# Single-residue variants of a minibinder against Cohnella exosporium protein C

The target was exosporium protein C from Cohnella, in a sequence that may represent one domain of the protein. Its site was a surface of β-strands and adjoining loops, which offered both nonpolar side chains and exposed backbone groups to a helical minibinder of 71 residues.

Target sequence: MTTLLAYNATVVTPITDGVQINVPQTPAGVGIATVIVNVPNVVPRYVEIRATVGIRGDEGTGQYLFRLFRGTTEIYYSLLGAEAGFEKFYLNTIQKTDGNAAPGPHAYTLSIEKFTPDLSLTVIGPVEISASVYG

Starting binder sequence: DPAENRAALSIAQDLATMPLPPQTRLQGIEQLQDMVPNLTEETKRIAELTLDAVHPSDPERADRLRRRLAQ

Here is the predicted structure of the unmutated complex.
Amino acid sequence: MTTLLAYNATVVTPITDGVQINVPQTPAGVGIATVIVNVPNVVPRYVEIRATVGIRGDEGTGQYLFRLFRGTTEIYYSLLGAEAGFEKFYLNTIQKTDGNAAPGPHAYTLSIEKFTPDLSLTVIGPVEISASVYG
Amino acid sequence: DPAENRAALSIAQDLATMPLPPQTRLQGIEQLQDMVPNLTEETKRIAELTLDAVHPSDPERADRLRRRLAQ
């Protein structure tokens, strides 16, 4: 039987325009949310990380990327596109199952960076990240 | 618990060194205090330096979290 062993969440803002975070050009990224969860010493164990991120395209058209870290270890990335025209508001959902966390507390951080130099975009919310530990 | 203390120190170091906006650093320190109530003095010192660095961005929250570290 799989059981929920631990849970934590960070709600940065529950609404559009609750934050204003400029998205930097790669290889610089910026962390937009962090959640810390304690992983019990059981086998098997895994952590489901979920995040929701609202973004506005401000200028141009191009690509940007989310990275998810356990501590400083990158465990996930996703590439997305955006524009500043009619389709400029985006709500992105991120999900990762992490089977490699050692027992103890871990910080999971979601970061964002843009690839296309002429693209300008802002994280505006909602922004939330959660970690659920199963075993 | 030495393993818990080592992990908490690592988290505090990451929060201080990763490219994070001030509000993310503040949120992380708050959760670290929630998760590990009895931080070592080494970990507290790193958290205090981080709070000092972000203090101009949100003085009230930084002061509150700093007072909590002193408990």
């Amino acid at each position: 039987m799989t059981t929920l062993l631990a849970y934590n969440a960070t709600v940065v803002t529950p609404i559009t325009d609750g934050v204003q975070i400029n998205v930097p050009q790669t290889p610089a990224g910026v962390g937009i949310a962090t959640v810390i969860v304690n992983v019990p010493n059981v086998v098997p164990r895994y952590v489901e990380i979920r995040a929701t991120v609202g973004i506005r395209g401000d200028e141009g058209t191009g690509q940007y990327l989310f990275r998810l870290f356990r501590g400083t270890t990158e465990i996930y990335y996703s590439l997305l596109g955006a524009e500043a025209g009619f389709e400029k508001f985006y709500l992105n959902t991120i999900q990762k199952t992490d089977g490699n966390a050692a027992p103890g507390p871990h910080a999971y951080t979601l970061s964002i960076e843009k690839f296309t130099p002429d693209l300008s975009l802002t994280v505006i919310g909602p922004v939330e990240i959660s970690a659920s530990v199963y075993g | 618990d030495p393993a818990e203390n080592r992990a908490a120190l690592s988290i505090a170091q990451d929060l201080a060194t990763m490219p994070l906006p001030p509000q993310t650093r503040l949120q992380g320190i708050e959760q670290l205090q929630d998760m590990v109530p009895n931080l070592t003095e080494e970990t507290k010192r790193i958290a205090e330096l981080t709070l000092d660095a972000v203090h101009p961005s949100d003085p009230e929250r930084a002061d509150r979290l700093r007072r909590r570290l002193a408990q």

All structures and binding effects reported here were computed, and none was measured. Each mutant carried one edit and was compared with the working design, meaning the best design up to that point.

## Helix 2 and the loop before it

Q31->M, in binder helix 2, scored below the starting design and was not kept. The glutamine had hydrogen-bonded to target T10 and to the backbone of target A9 and I36, while also resting against I36. The mutant could not be placed reliably on the target. Methionine has a similar length but no amide, so the loss of those hydrogen bonds was the likely cause.

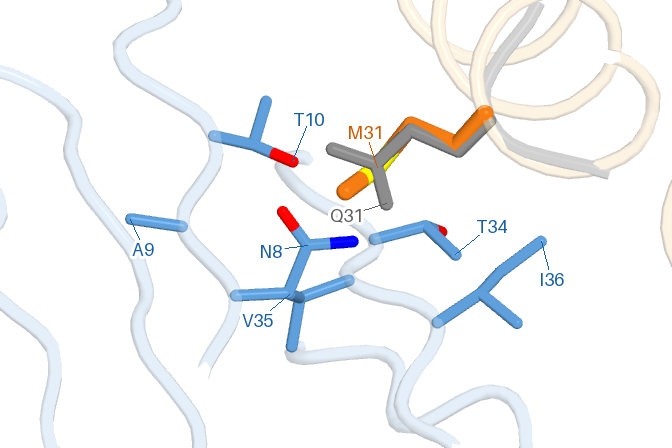
Q31->M, with the old side chain in gray, the new one in orange and target residues, including A9, T10 and I36, in blue. These views use one predicted model apiece and draw its polar contacts as dashes; the text follows the consensus of the predictions, so the two can differ.

L20->E, in the binder loop between helices 1 and 2, was predicted to weaken binding greatly and was discarded. The leucine had lain against target G31, and the model gave no dependable pose with glutamate. A glycine leaves its backbone open to close contact, and covering it with a carboxylate probably carried a cost in lost hydration that leucine avoided.

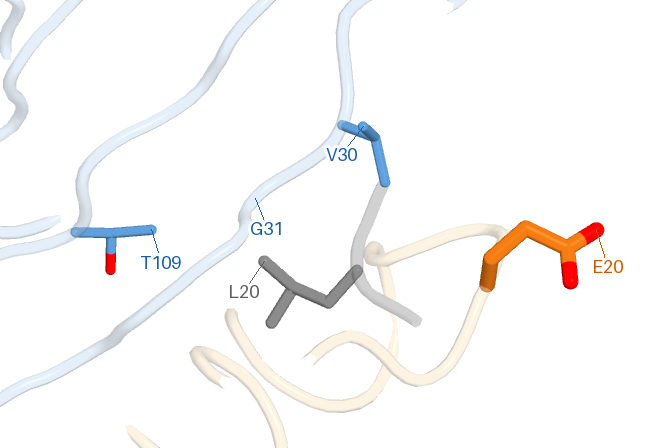
L20->E laid onto the earlier design's pose, with target V30, G31 and T109.

With M18->Q, in the same loop, the modelled interface deteriorated sharply, so methionine stayed. It had packed against target T109, whereas the mutant's position on the target was uncertain. Glutamine may have offered too little nonpolar length before its polar tip to preserve that packing.

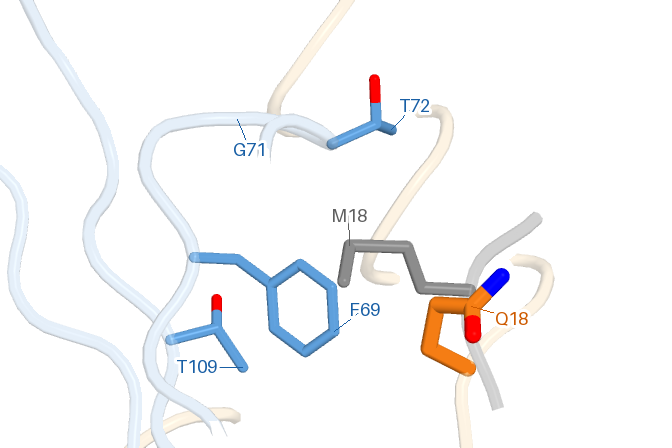
M18->Q superimposed on the earlier design's pose, beside target F69, G71, T72 and T109.

Q27->D, in helix 2, scored far above the starting design, and this mutant became the working design. Both glutamine and aspartate packed against target T10, and the only other change was the loss of the hydrogen bond from binder Q31 to the backbone of target A9. A shorter or negatively charged side chain may have suited the spot, but the contacts did not explain the gain.

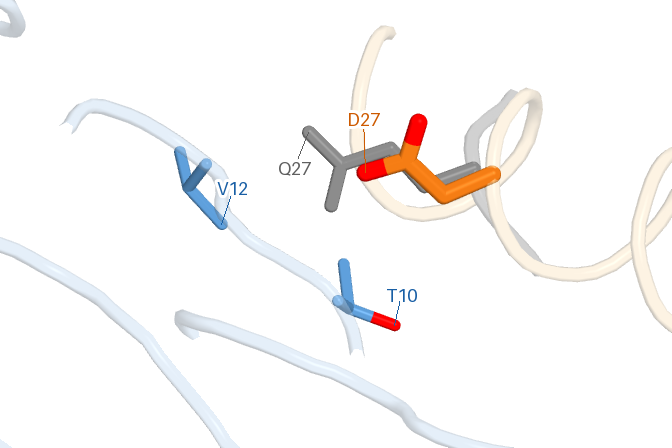
Q27->D next to target T10 and V12.

P21->T, in the loop before helix 2, was predicted to be strongly deleterious in this working design and was not adopted. The proline had contacted target V30. No trustworthy pose emerged for the mutant, leaving no new contacts from which to infer a cause.

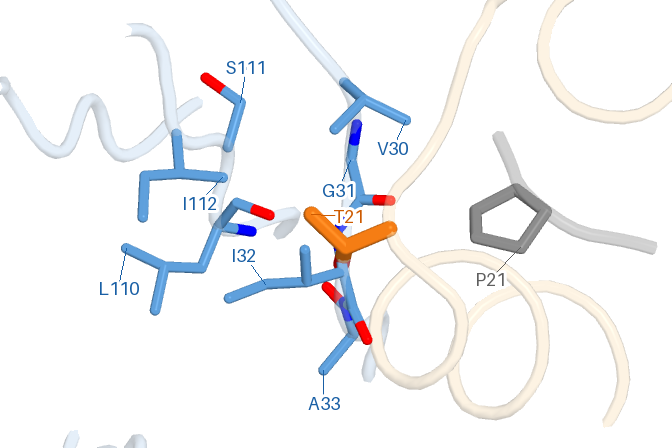
P21->T laid onto the earlier design's pose, near target V30, G31, I32 and A33.

## Helix 3 and the target-facing side of the binder

The modelled interface improved with L49->A, in helix 3, and the edit was carried forward alongside D27. Neither leucine nor alanine made a persistent contact with the target. The effect was presumably indirect, perhaps through the way the binder's helices settled against one another.

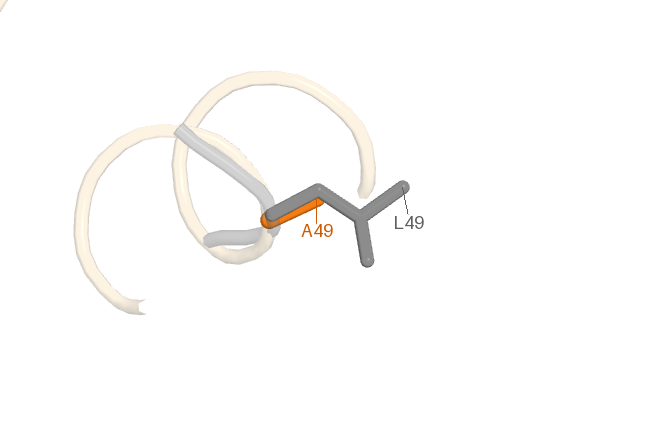
L49->A, with no target residue close enough to be drawn.

The T24->F mutant, altered in helix 2, was predicted to bind far more weakly than the working design and was dropped. Threonine had sat against target A33, but phenylalanine yielded no well-defined complex. The aromatic ring was probably too large for this close approach, and it also removed a hydroxyl capable of bonding to exposed backbone.

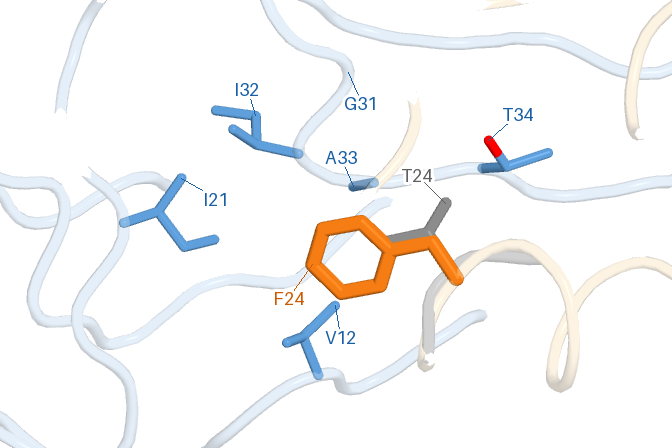
T24->F among target G31, I32, A33 and T34.

I11->V, in helix 1, scored far below the working design, which kept its isoleucine. That residue had reached target I36, P105, H106 and A107, whereas valine reached only I36 and H106. Elsewhere, binder D14 gained contact with target G71, and binder M35 moved from target V37 and N38 to N8. Removing a single methylene apparently left this patch underfilled and allowed the binder to shift.

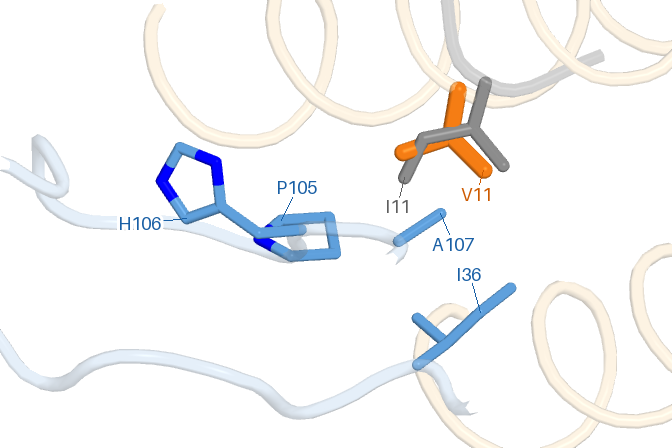
I11->V facing target I36, P105, H106 and A107.

In the loop before helix 2, L20->Q was predicted to weaken binding substantially and was set aside. Glutamine still lay against target G31, as leucine had. Binder E4 and P21 gained packing against target P105 and I21, respectively, and binder Q31 recovered its hydrogen bond to the backbone of target A9, yet these additions did not compensate. Together with the glutamate result, this suggested that position 20 needed a nonpolar side chain and that charge alone was not the problem.

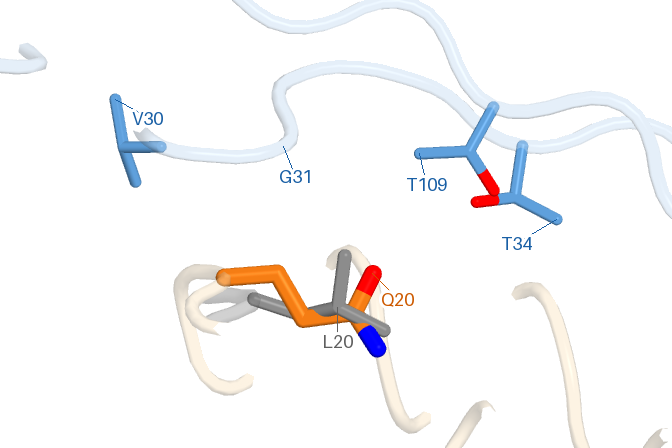
L20->Q with target V30, G31, T34 and T109.

## Around target P105

E4->R, near the start of helix 1, was predicted to be neutral, and the working design retained glutamate. Arginine packed against target P105, which glutamate had only grazed. Binder M35 gained a backbone hydrogen bond with target N38 but lost contact with target V37. The tolerance of a charge reversal suggested that position 4 was peripheral to the interface.

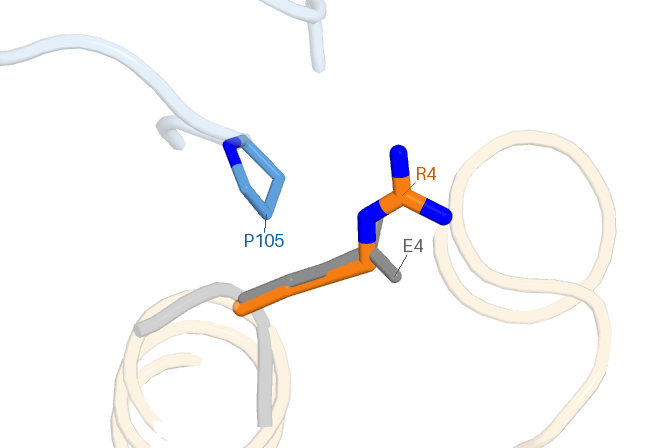
E4->R beside target P105.

V36->A, in the binder loop after helix 2, scored below the working design and was not retained. Valine had brushed target P105, while alanine made no lasting target contact and binder M35 came to rest against P105. So light a contact explained the decline only in part, and valine may also have helped to hold the loop in shape.

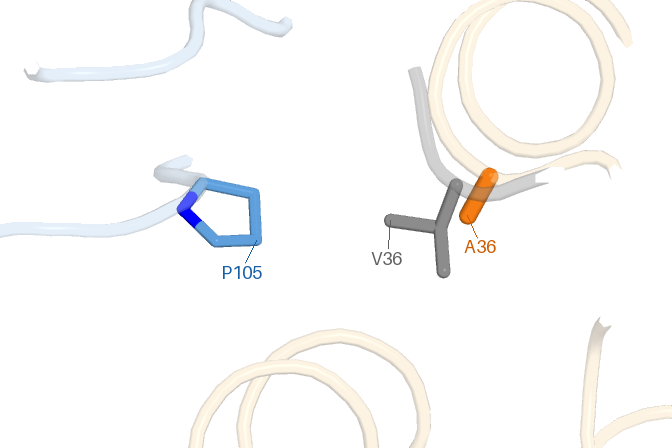
Binder edit V36->A near target P105.

## Around the target's G71 loop

M18->R left the modelled interface about as good as before, and methionine remained in the working design. Arginine preserved methionine's packing against target F69 and T109 and added a hydrogen bond to the backbone of target G71. Binder E4 also settled against target P105. Arginine's long aliphatic stem could plausibly stand in for methionine where the shorter glutamine could not, although the added bond brought no net advantage.

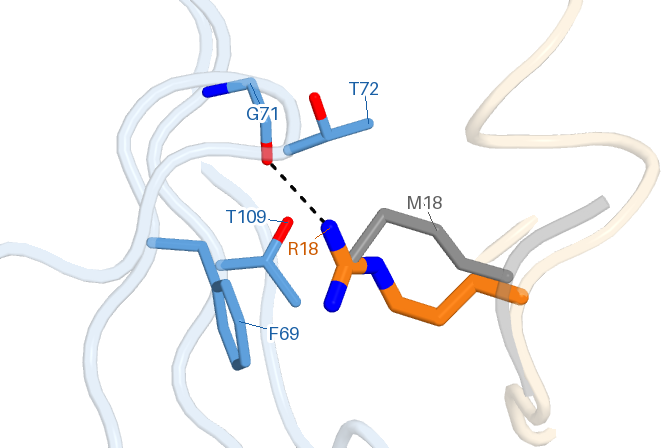
M18->R with target F69, G71, T72 and T109.

In helix 1, D14->F was predicted to be highly deleterious and was rejected. Aspartate had made only glancing contact with target G71 and T72, whereas phenylalanine packed against target G71 and T109. At the same time, binder M18 lost its contacts with target F69 and T109, and binder M35 lost target V37. The ring appeared to gain its place by displacing M18.

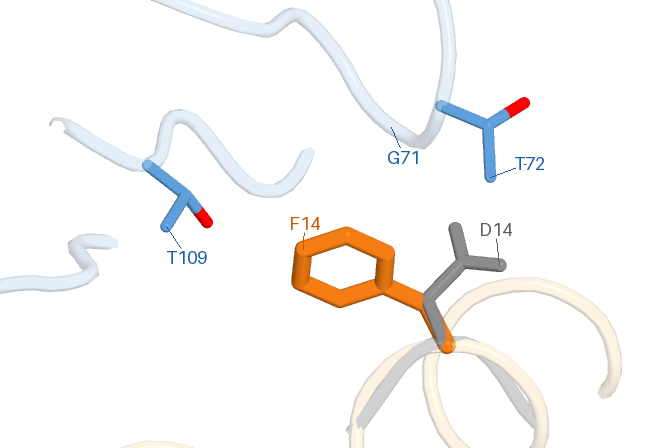
D14->F near target G71, T72 and T109.

The D14->K mutant scored far below the working design, so aspartate was kept. In place of aspartate's light contact with target G71 and T72, lysine gave no reliable bound arrangement. Both replacements at position 14 were larger and removed a negative charge, so size, charge or both could have mattered.

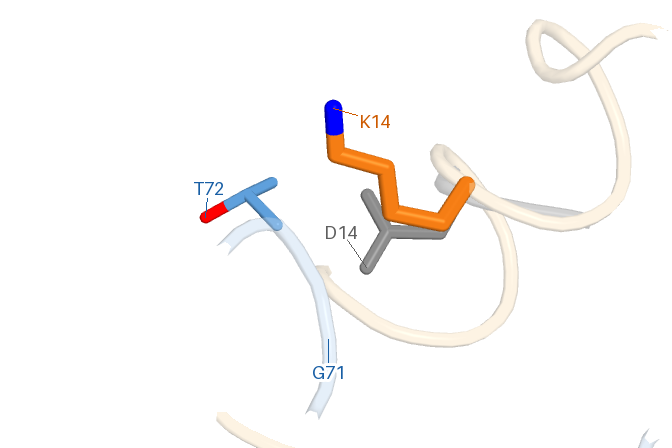
D14->K beside target G71 and T72.

## Along target residues 30 to 36

With G28->I, in helix 2, the modelled interface deteriorated markedly, and the edit was discarded. Glycine had only just reached target I36, while isoleucine packed against target T34. Binder D14, L32 and M35 gained contacts with target T72, I36 and P105, respectively. These scattered changes suggested that the branched side chain pushed the binder into a less favorable seating, whereas glycine let the helix lie close to the strand.

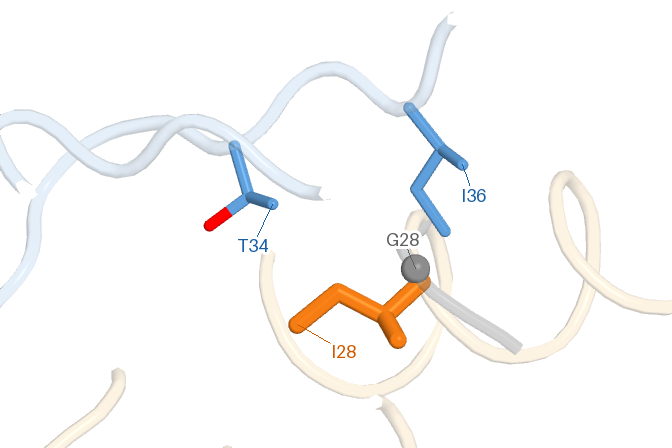
G28->I facing target T34 and I36.

P21->T, now made in the design carrying both D27 and A49, was predicted to strengthen binding and was kept. Proline had only skimmed target I21, V30 and G31. Threonine packed against target I21 and I32, and its backbone hydrogen-bonded to that of target G31. Binder Q23 and T24 gained hydrogen bonds to the backbone of target V12 and G31, respectively, and binder M18 gained contact with target T72.

Unlike proline, threonine has a backbone NH, which may have let the loop pair more closely with the target. That chemistry was not sufficient by itself, because the same edit had scored far below the earlier working design. The two backgrounds differed only by L49->A, and the contacts did not reveal why the outcome reversed.

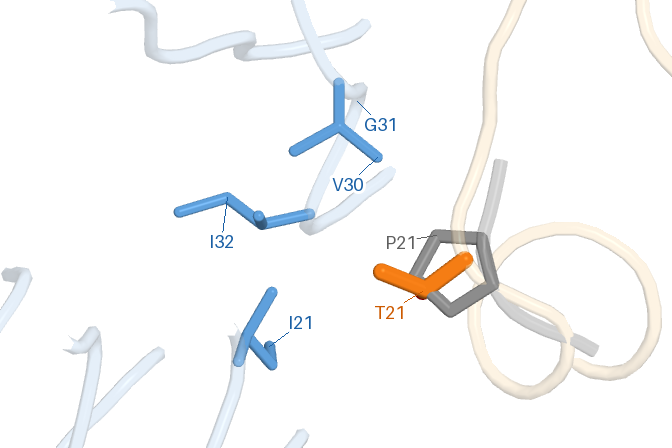
Binder edit P21->T with target I21, V30, G31 and I32.

## The whole interface

The best design overall was Q27->D + L49->A + P21->T. It scored far above the starting design, and its interface was predicted with confidence.

Final binder sequence: DPAENRAALSIAQDLATMPLTPQTRLDGIEQLQDMVPNLTEETKRIAEATLDAVHPSDPERADRLRRRLAQ

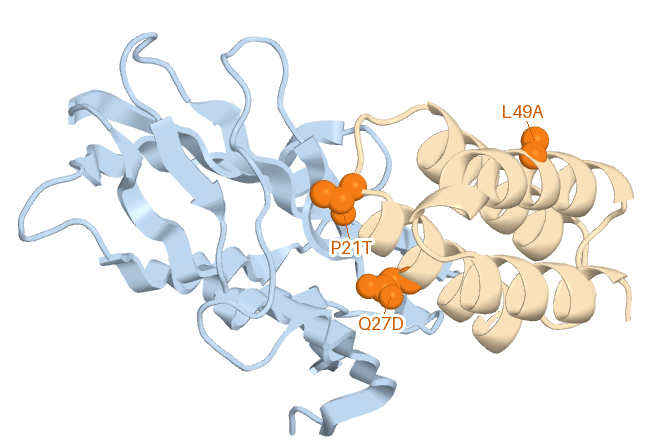
The final complex, with the target in pale blue, the binder in pale orange and the side chains changed by Q27->D + L49->A + P21->T as orange spheres.

The predictions favored a binder that combined fitted nonpolar contacts with hydrogen bonds to the target's exposed backbone. The packing called for isoleucine at binder position 11, spanning target I36 and P105 to A107, and for leucine at position 20 over target G31. Binder position 18 needed a long side chain, methionine or arginine, against target F69 and T109. Binder A7 on target P105 and binder M35 on target I36 to N38 extended this surface, although neither was varied.

Among polar contacts, the predictions favored an amide at binder position 31, which in the final design bonded to target N8, T10 and the I36 backbone. They also favored a small threonine at binder position 24, bonded to the backbone of target G31 to A33, and aspartate over glutamine at binder position 27, beside target T10. The backbone of binder P19 and T21 paired with that of target G31, but threonine at 21 was favored only with alanine at binder position 49.

The changes to avoid in the binder were larger side chains at positions 14, 24 and 28, polar ones at 20, smaller ones at 11 and 36, glutamine at 18 and loss of the amide at 31. Added contacts alone were a poor guide, since several mutants gained them and were still predicted to bind far more weakly.